# Recognition of a REJ domain-containing protein by a minibinder

Target, a REJ domain-containing protein or one domain of it: MSLLLLLSGTSTPVFAGSEDVVVENAWSRASIGVNRPGAAYMTVRNTGEDTVTLTGLTTPLAMMPEIHETKTNAEGVSSMAPAGEITIEPGQSVALKPGGLHAMLMKLQNPMIEGETFPLTLTFSDGGEVTVEVPILGIAARGPES

Starting minibinder, 92 residues: GVEILFRVPKQILQNKEVLFRLEPPFDKPEDGLIVVIYVSPKRDVDILVASPAKKKVLKDVKDAGIIVEADVVYRLRIERTGDRVRWTIERA

The site combines strands and loops. Binder Leu5 and Arg7 form backbone hydrogen bonds with target Ser78, while a long binder loop crosses target Pro37, Met80 and Met104. Binder strands cover target Ile32, Ile139 and Ala140. Salt bridges join binder Asp46 and Asp60 to target Arg36, and binder Glu23 to target Arg142.

All structures and binding changes here are computational predictions, not experimental observations. Each mutant is made from and compared with the reference, the best design up to that point.

## 1. Position 50

Changing binder alanine 50 to leucine is predicted to improve binding. Alanine only grazes target Ala140, whereas leucine rests against both it and Ile139, probably burying more of this nonpolar patch. The mutant becomes the reference.

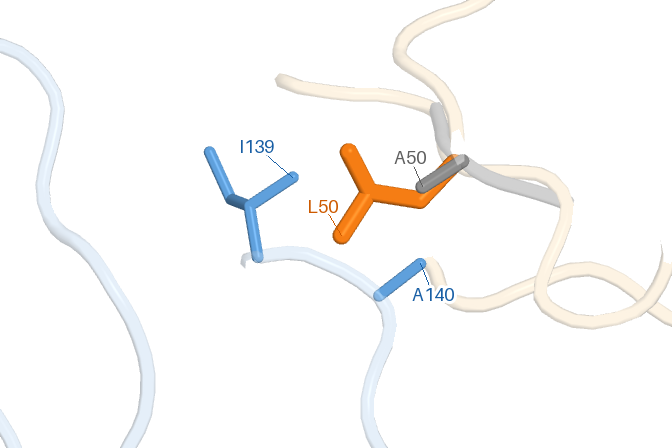
Alanine 50 (gray) to leucine (orange), with target Ile139 and Ala140 (blue). Each close-up shows one of several predicted models, with close polar atoms joined by dashes; a bond that most other predictions lack is treated as absent in the text.

## 2. Positions 20, 23 and 25

Together, phenylalanine 20 to tyrosine, glutamate 23 to methionine and proline 25 to glutamate are predicted to impair binding. Tyrosine leaves target Thr70 and hydrogen-bonds to the Met80 backbone. Methionine reaches target Pro98 but cannot keep the Arg142 salt bridge, and the new glutamate finds no steady partner that might compensate.

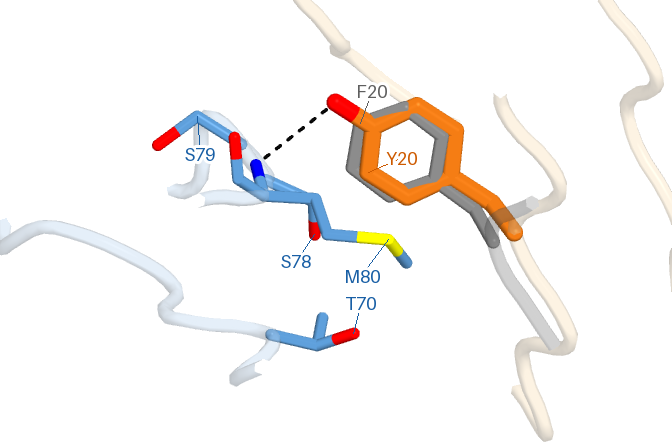
Phenylalanine 20 to tyrosine, with target Thr70, Ser78, Ser79 and Met80.

## 3. Positions 7, 19 and 48

The mutant with arginine 7 to isoleucine, leucine 19 to phenylalanine and leucine 48 to tryptophan is a poorer predicted binder. Isoleucine preserves the strand contacts, phenylalanine adds target Arg29, and tryptophan exchanges target Ile139 for Arg36. The bulky rings may fit less well, though the contacts reveal no clear cause.

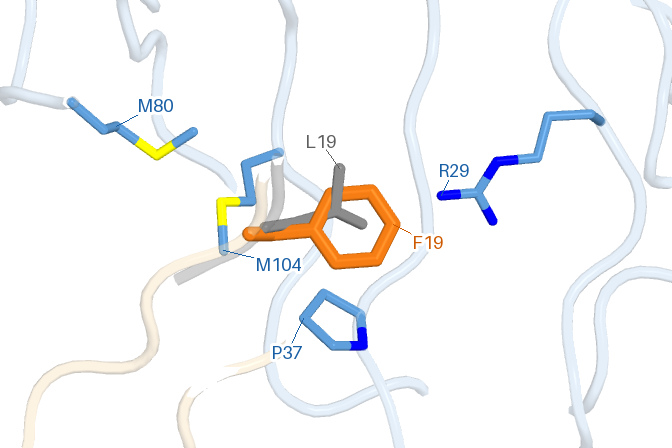
Leucine 19 to phenylalanine, with target Arg29, Pro37 and Met104.

## 4. Positions 22, 34, 51 and 60

Leucine 22 to lysine, isoleucine 34 to arginine, serine 51 to threonine and aspartate 60 to leucine are predicted to diminish binding sharply. The complex cannot be modelled reliably. Possible causes include removing a charged partner of target Arg36 and placing a charge where isoleucine meets target Ala140.

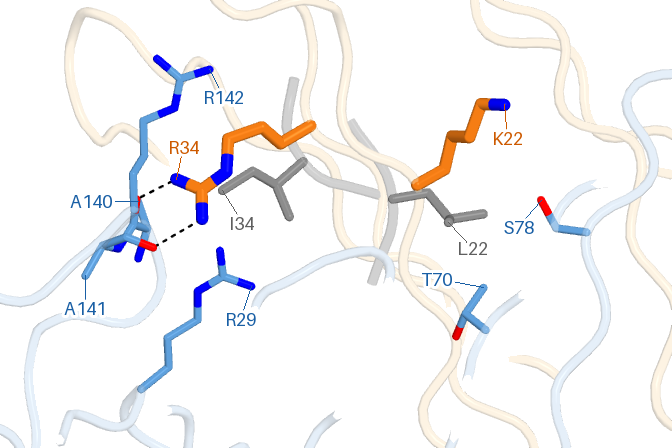
Isoleucine 34 to arginine and leucine 22 to lysine, with target Thr70, Ser78 and Ala140.

## 5. Positions 18, 48 and 60

Valine 18 to leucine, leucine 48 to lysine and aspartate 60 to leucine give a far poorer predicted binder. Its placement is also uncertain. Lysine seems ill suited to nonpolar target Ile32 and Ile139, and position 60 again gives up the charge that pairs with target Arg36.

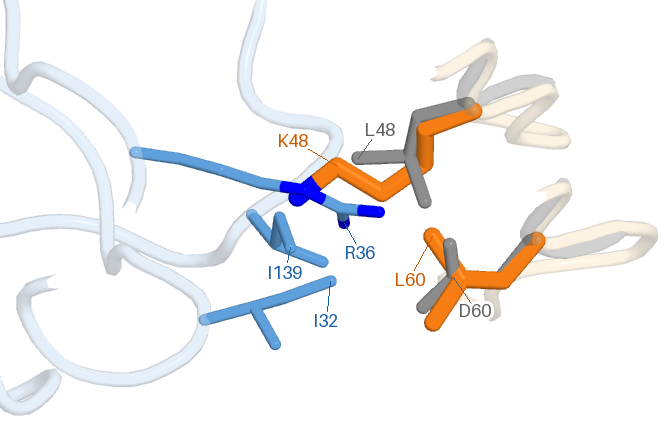
Leucine 48 to lysine and aspartate 60 to leucine, overlaid on the earlier pose, with target Ile32, Arg36 and Ile139.

## 6. Position 22

Leucine 22 to phenylalanine is predicted to be harmless, but no improvement. The ring settles against target Ser78, which leucine only brushes, while binder Arg21 loses its hydrogen bond to the target Ile139 backbone. These effects may cancel, and mutant 1 remains the reference.

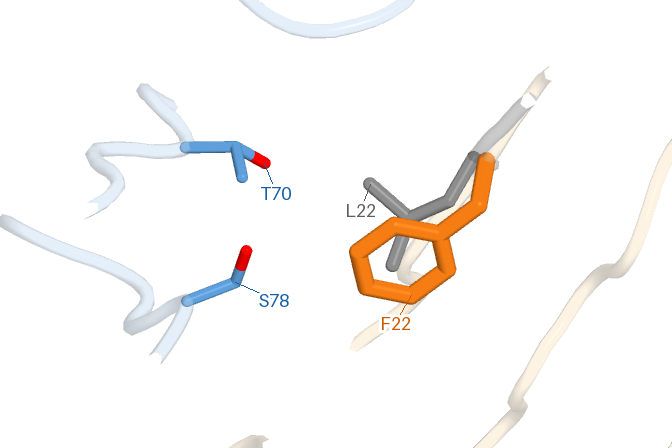
Leucine 22 to phenylalanine, with target Thr70 and Ser78.

## 7. Positions 6, 7, 23 and 26

Combining phenylalanine 6 to leucine, arginine 7 to alanine, glutamate 23 to arginine and phenylalanine 26 to aspartate is predicted to be harmful. Binder positions 6 and 26 have little contact to lose. Alanine gives up packing against target Val77 and Ser79, and the new arginine faces target Arg142, replacing a salt bridge with likely repulsion.

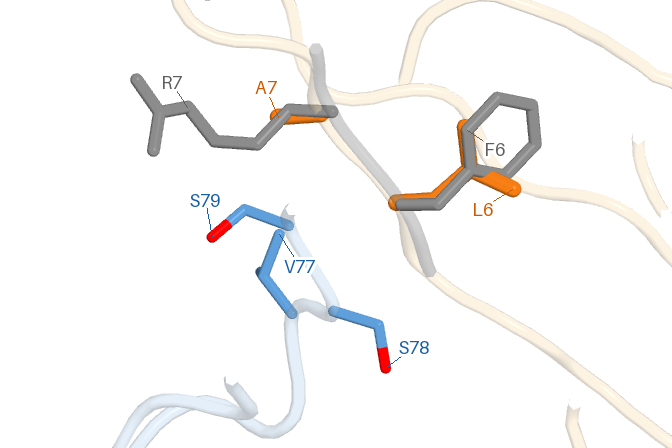
Arginine 7 to alanine and phenylalanine 6 to leucine, with target Val77, Ser78 and Ser79.

## 8. Position 7

Alone, arginine 7 to alanine leaves predicted binding about the same, and the reference stands. The side-chain packing disappears, but the backbone hydrogen bond to target Ser78 survives. The decline in mutant 7 therefore probably involves its other mutations.

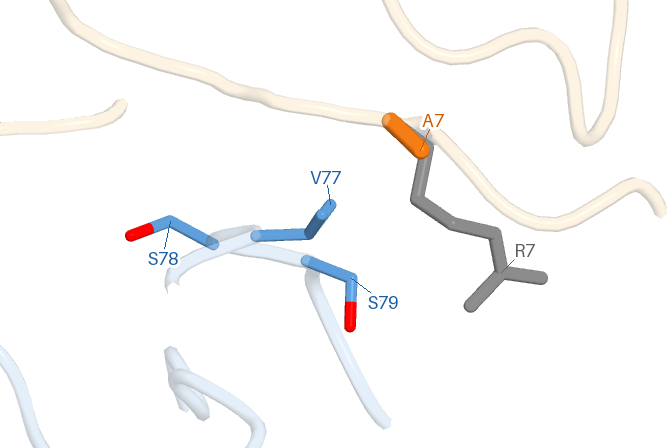
Arginine 7 to alanine, with target Val77, Ser78 and Ser79.

## 9. Positions 20, 21, 29 and 38

Phenylalanine 20 to tyrosine, arginine 21 to proline, proline 29 to glutamate and tyrosine 38 to phenylalanine are together predicted to boost binding. The binder shifts, moving position 20 from the target's Ser78–Met80 stretch to His68 and Met106. Binder Arg21, close to the like charge of target Arg29, gives way to a proline lying against target Pro37, Met80 and Met104. Binder Glu29 gains a backbone hydrogen bond to target Arg142, and position 38 keeps its partners.

Trading repulsion for nonpolar contact is a plausible explanation, although no mutation is isolated. This mutant becomes the reference.

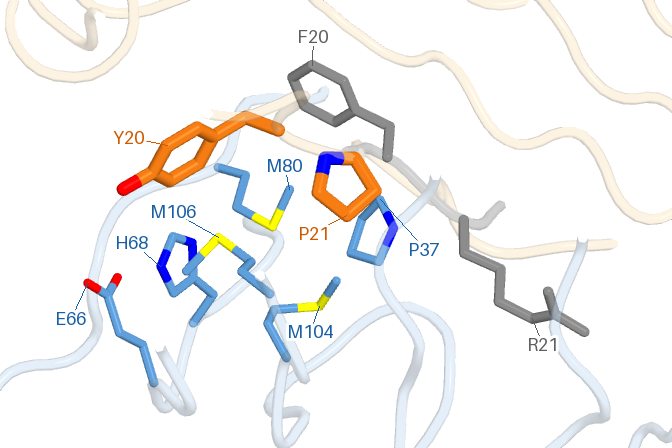
Arginine 21 to proline and phenylalanine 20 to tyrosine, the old binder overlaid on the new pose, with target Pro37, His68, Met80, Met104 and Met106.

## 10. Positions 5, 6, 18 and 60

Leucine 5 to phenylalanine, phenylalanine 6 to threonine, valine 18 to glutamine and aspartate 60 to leucine yield a poorer predicted binder. Threonine and glutamine hydrogen-bond to the target backbone at Ser78 and Lys107, respectively. This apparently fails to repay the loss of valine's packing against target Met106 and Lys107 and of aspartate's bridge to target Arg36.

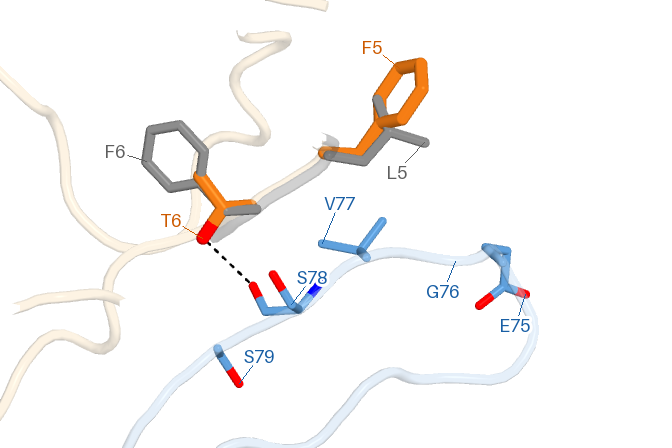
Leucine 5 to phenylalanine and phenylalanine 6 to threonine, with target Val77 and Ser78.

## 11. Positions 6, 28 and 60

Phenylalanine 6 to leucine, lysine 28 to glutamine and aspartate 60 to tryptophan are predicted to impair binding. Contacts at the first two positions are unchanged. Tryptophan reaches target Ile32 but forfeits the Arg36 salt bridge, making it the likeliest cause.

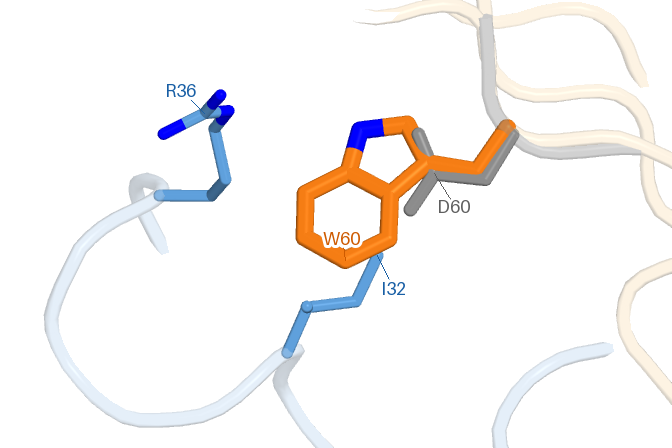
Aspartate 60 to tryptophan, with target Ile32 and Arg36.

## 12. Position 11

Glutamine 11 to tyrosine is predicted to diminish binding. The ring covers target Ala81 and Pro82, which glutamine scarcely reaches. Elsewhere, however, binder Phe26 leaves target Pro98, and binder Lys28 and Glu29 lose backbone hydrogen bonds to target Arg142. The local gain seems to cost more than it returns.

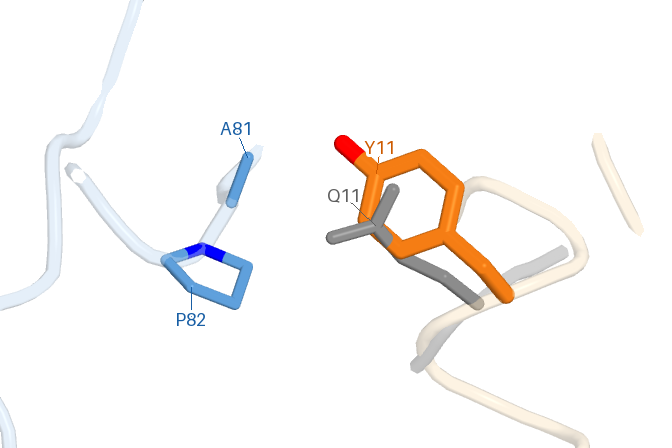
Glutamine 11 to tyrosine, with target Ala81 and Pro82.

## 13. Positions 7, 34, 48 and 56

With arginine 7 to alanine, isoleucine 34 to methionine, leucine 48 to tyrosine and lysine 56 to leucine, the mutant is a much poorer predicted binder. Alanine loses target Val77, methionine adds target Ala140, and tyrosine retains target Ile32. These modest changes hardly explain so large a decline. Disturbance of the long loop, which loses contacts with target Ser78, Met106 and Lys107, may contribute.

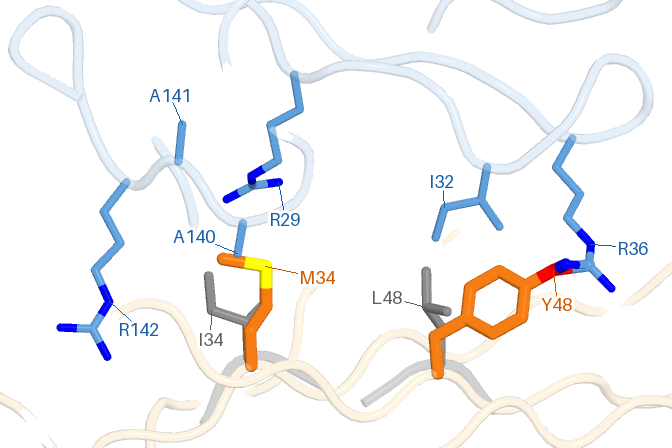
Isoleucine 34 to methionine and leucine 48 to tyrosine, with target Arg29, Ile32 and Ala140.

## 14. Position 19

Leucine 19 to aspartate is predicted to be very harmful. Leucine lies against target Arg36, but aspartate forms no salt bridge there and only skims target Asn35 and Pro37. Binder Leu22 and Phe26 also lose contacts, and a new bridge from binder Asp27 to target Arg142 does not compensate. Nonpolar bulk at position 19 probably helps seat the loop.

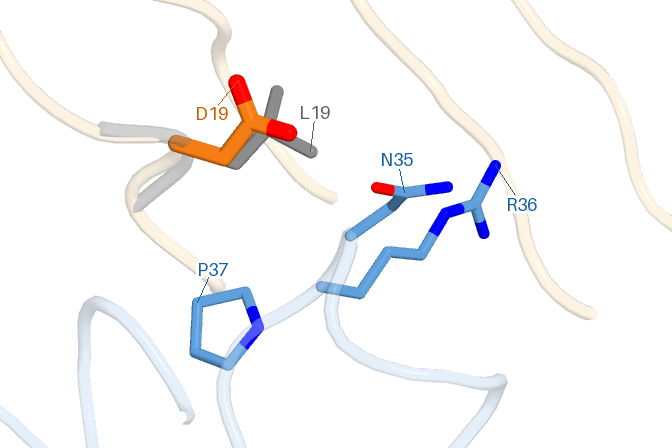
Leucine 19 to aspartate, with target Asn35, Arg36 and Pro37.

## 15. Positions 5, 23, 30 and 48

Leucine 5 to lysine, glutamate 23 to valine, glutamate 30 to asparagine and leucine 48 to valine are predicted to be harmless overall, without displacing the reference. In a shifted pose, lysine keeps the strand pairing and hydrogen-bonds to the target Glu75 backbone. Binder position 23 trades its salt bridge, which in this reference is to target Arg29, for packing against Pro98. Binder Val48 still meets target Ile32. Gains and losses appear to balance.

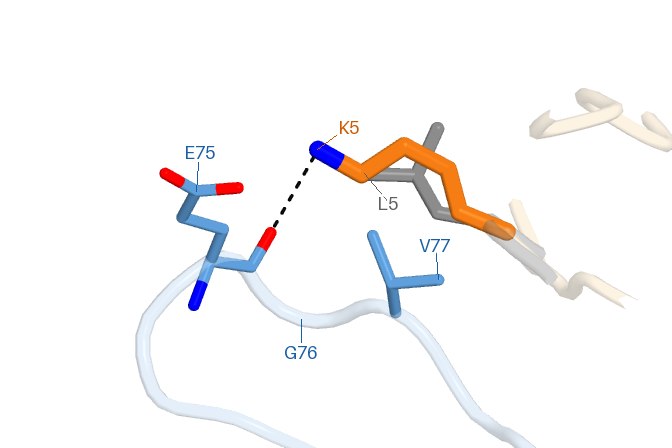
Leucine 5 to lysine, with target Glu75, Gly76 and Val77.

## 16. Positions 17, 18, 23 and 27

Glutamate 17 to aspartate, valine 18 to leucine, glutamate 23 to asparagine and aspartate 27 to valine are predicted to impair binding. The salt bridge to target Lys107 persists, but position 18 moves from target Met106 and Lys107 to Pro82. Asparagine loses the bridge to target Arg29 without gaining the packing that valine finds in mutant 15, which may explain part of the difference.

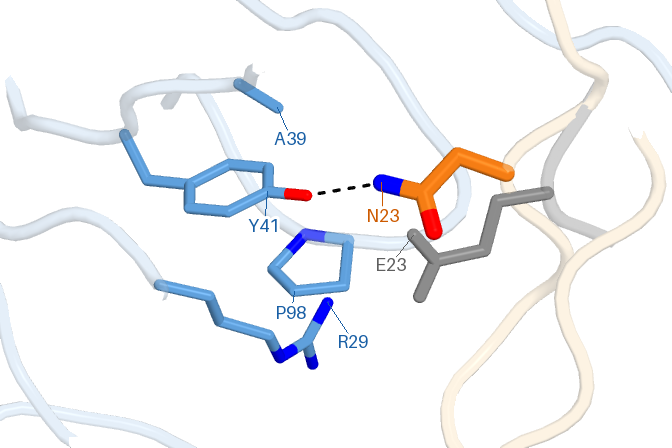
Glutamate 23 to asparagine, with target Arg29, Ala39, Tyr41 and Pro98.

## 17. Positions 22, 23 and 25

Leucine 22 to phenylalanine, glutamate 23 to methionine and proline 25 to glutamate give a better predicted binder. Phenylalanine keeps contact with target Ser79 and Met80, and methionine settles on nonpolar target Pro37 and Met104. Where proline makes little contact, binder Glu25 takes over the salt bridge to target Arg29, hydrogen-bonds to Tyr41 and rests against Pro98.

The latter two mutations also occur in mutant 2, where the glutamate has no steady partner, so their value probably depends on the surrounding loop and pose. All three are kept.

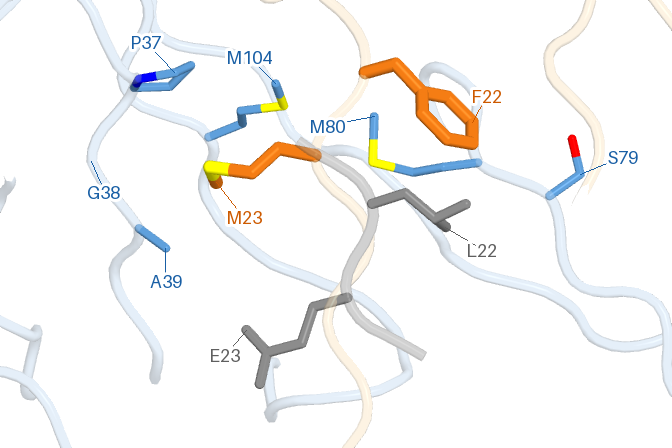
Glutamate 23 to methionine and leucine 22 to phenylalanine, the old binder overlaid on the new pose, with target Pro37, Ser79, Met80 and Met104.

## What the target wants from a binder

Mutant 17, which inherits the mutations of mutants 1 and 9, is the best design overall. It is a far better predicted binder than the start, with a confidently modelled interface.

Final sequence: GVEILFRVPKQILQNKEVLYPFMPEFDKEEDGLIVVIFVSPKRDVDILVLSPAKKKVLKDVKDAGIIVEADVVYRLRIERTGDRVRWTIERA

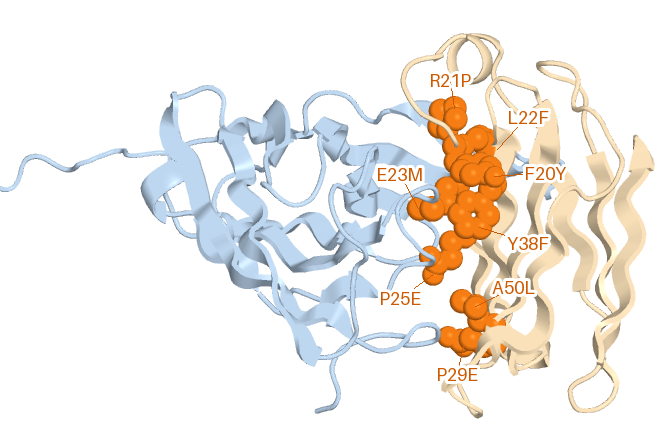
The final complex, with the target pale blue, the binder pale orange and side chains that differ from the start as orange spheres.

The predictions favor a binder that pairs its backbone at positions 5 and 7 with target Ser78, where the side chains have some freedom. They favor leucine at 50 against target Ile139 and Ala140, and leucine over aspartate at 19, the two clearest preferences for nonpolar bulk. Combined mutations further support Pro21 and Met23 in the binder loop crossing target Pro37, Met80 and Met104, and a modest aliphatic residue at 48 beside target Ile32.

The favored design also meets the target's arginines with carboxylates: binder Glu25 for Arg29, binder Asp27 for Arg142, and binder Asp46 and Asp60 for Arg36. Every mutant replacing binder Asp60 or Val18, or putting lysine or an aromatic ring at 48, is a poorer predicted binder, although none isolates the mutation. The predictions likewise discourage positive charges facing these arginines, and added bulk, such as tyrosine at 11, that gains one contact at the expense of others.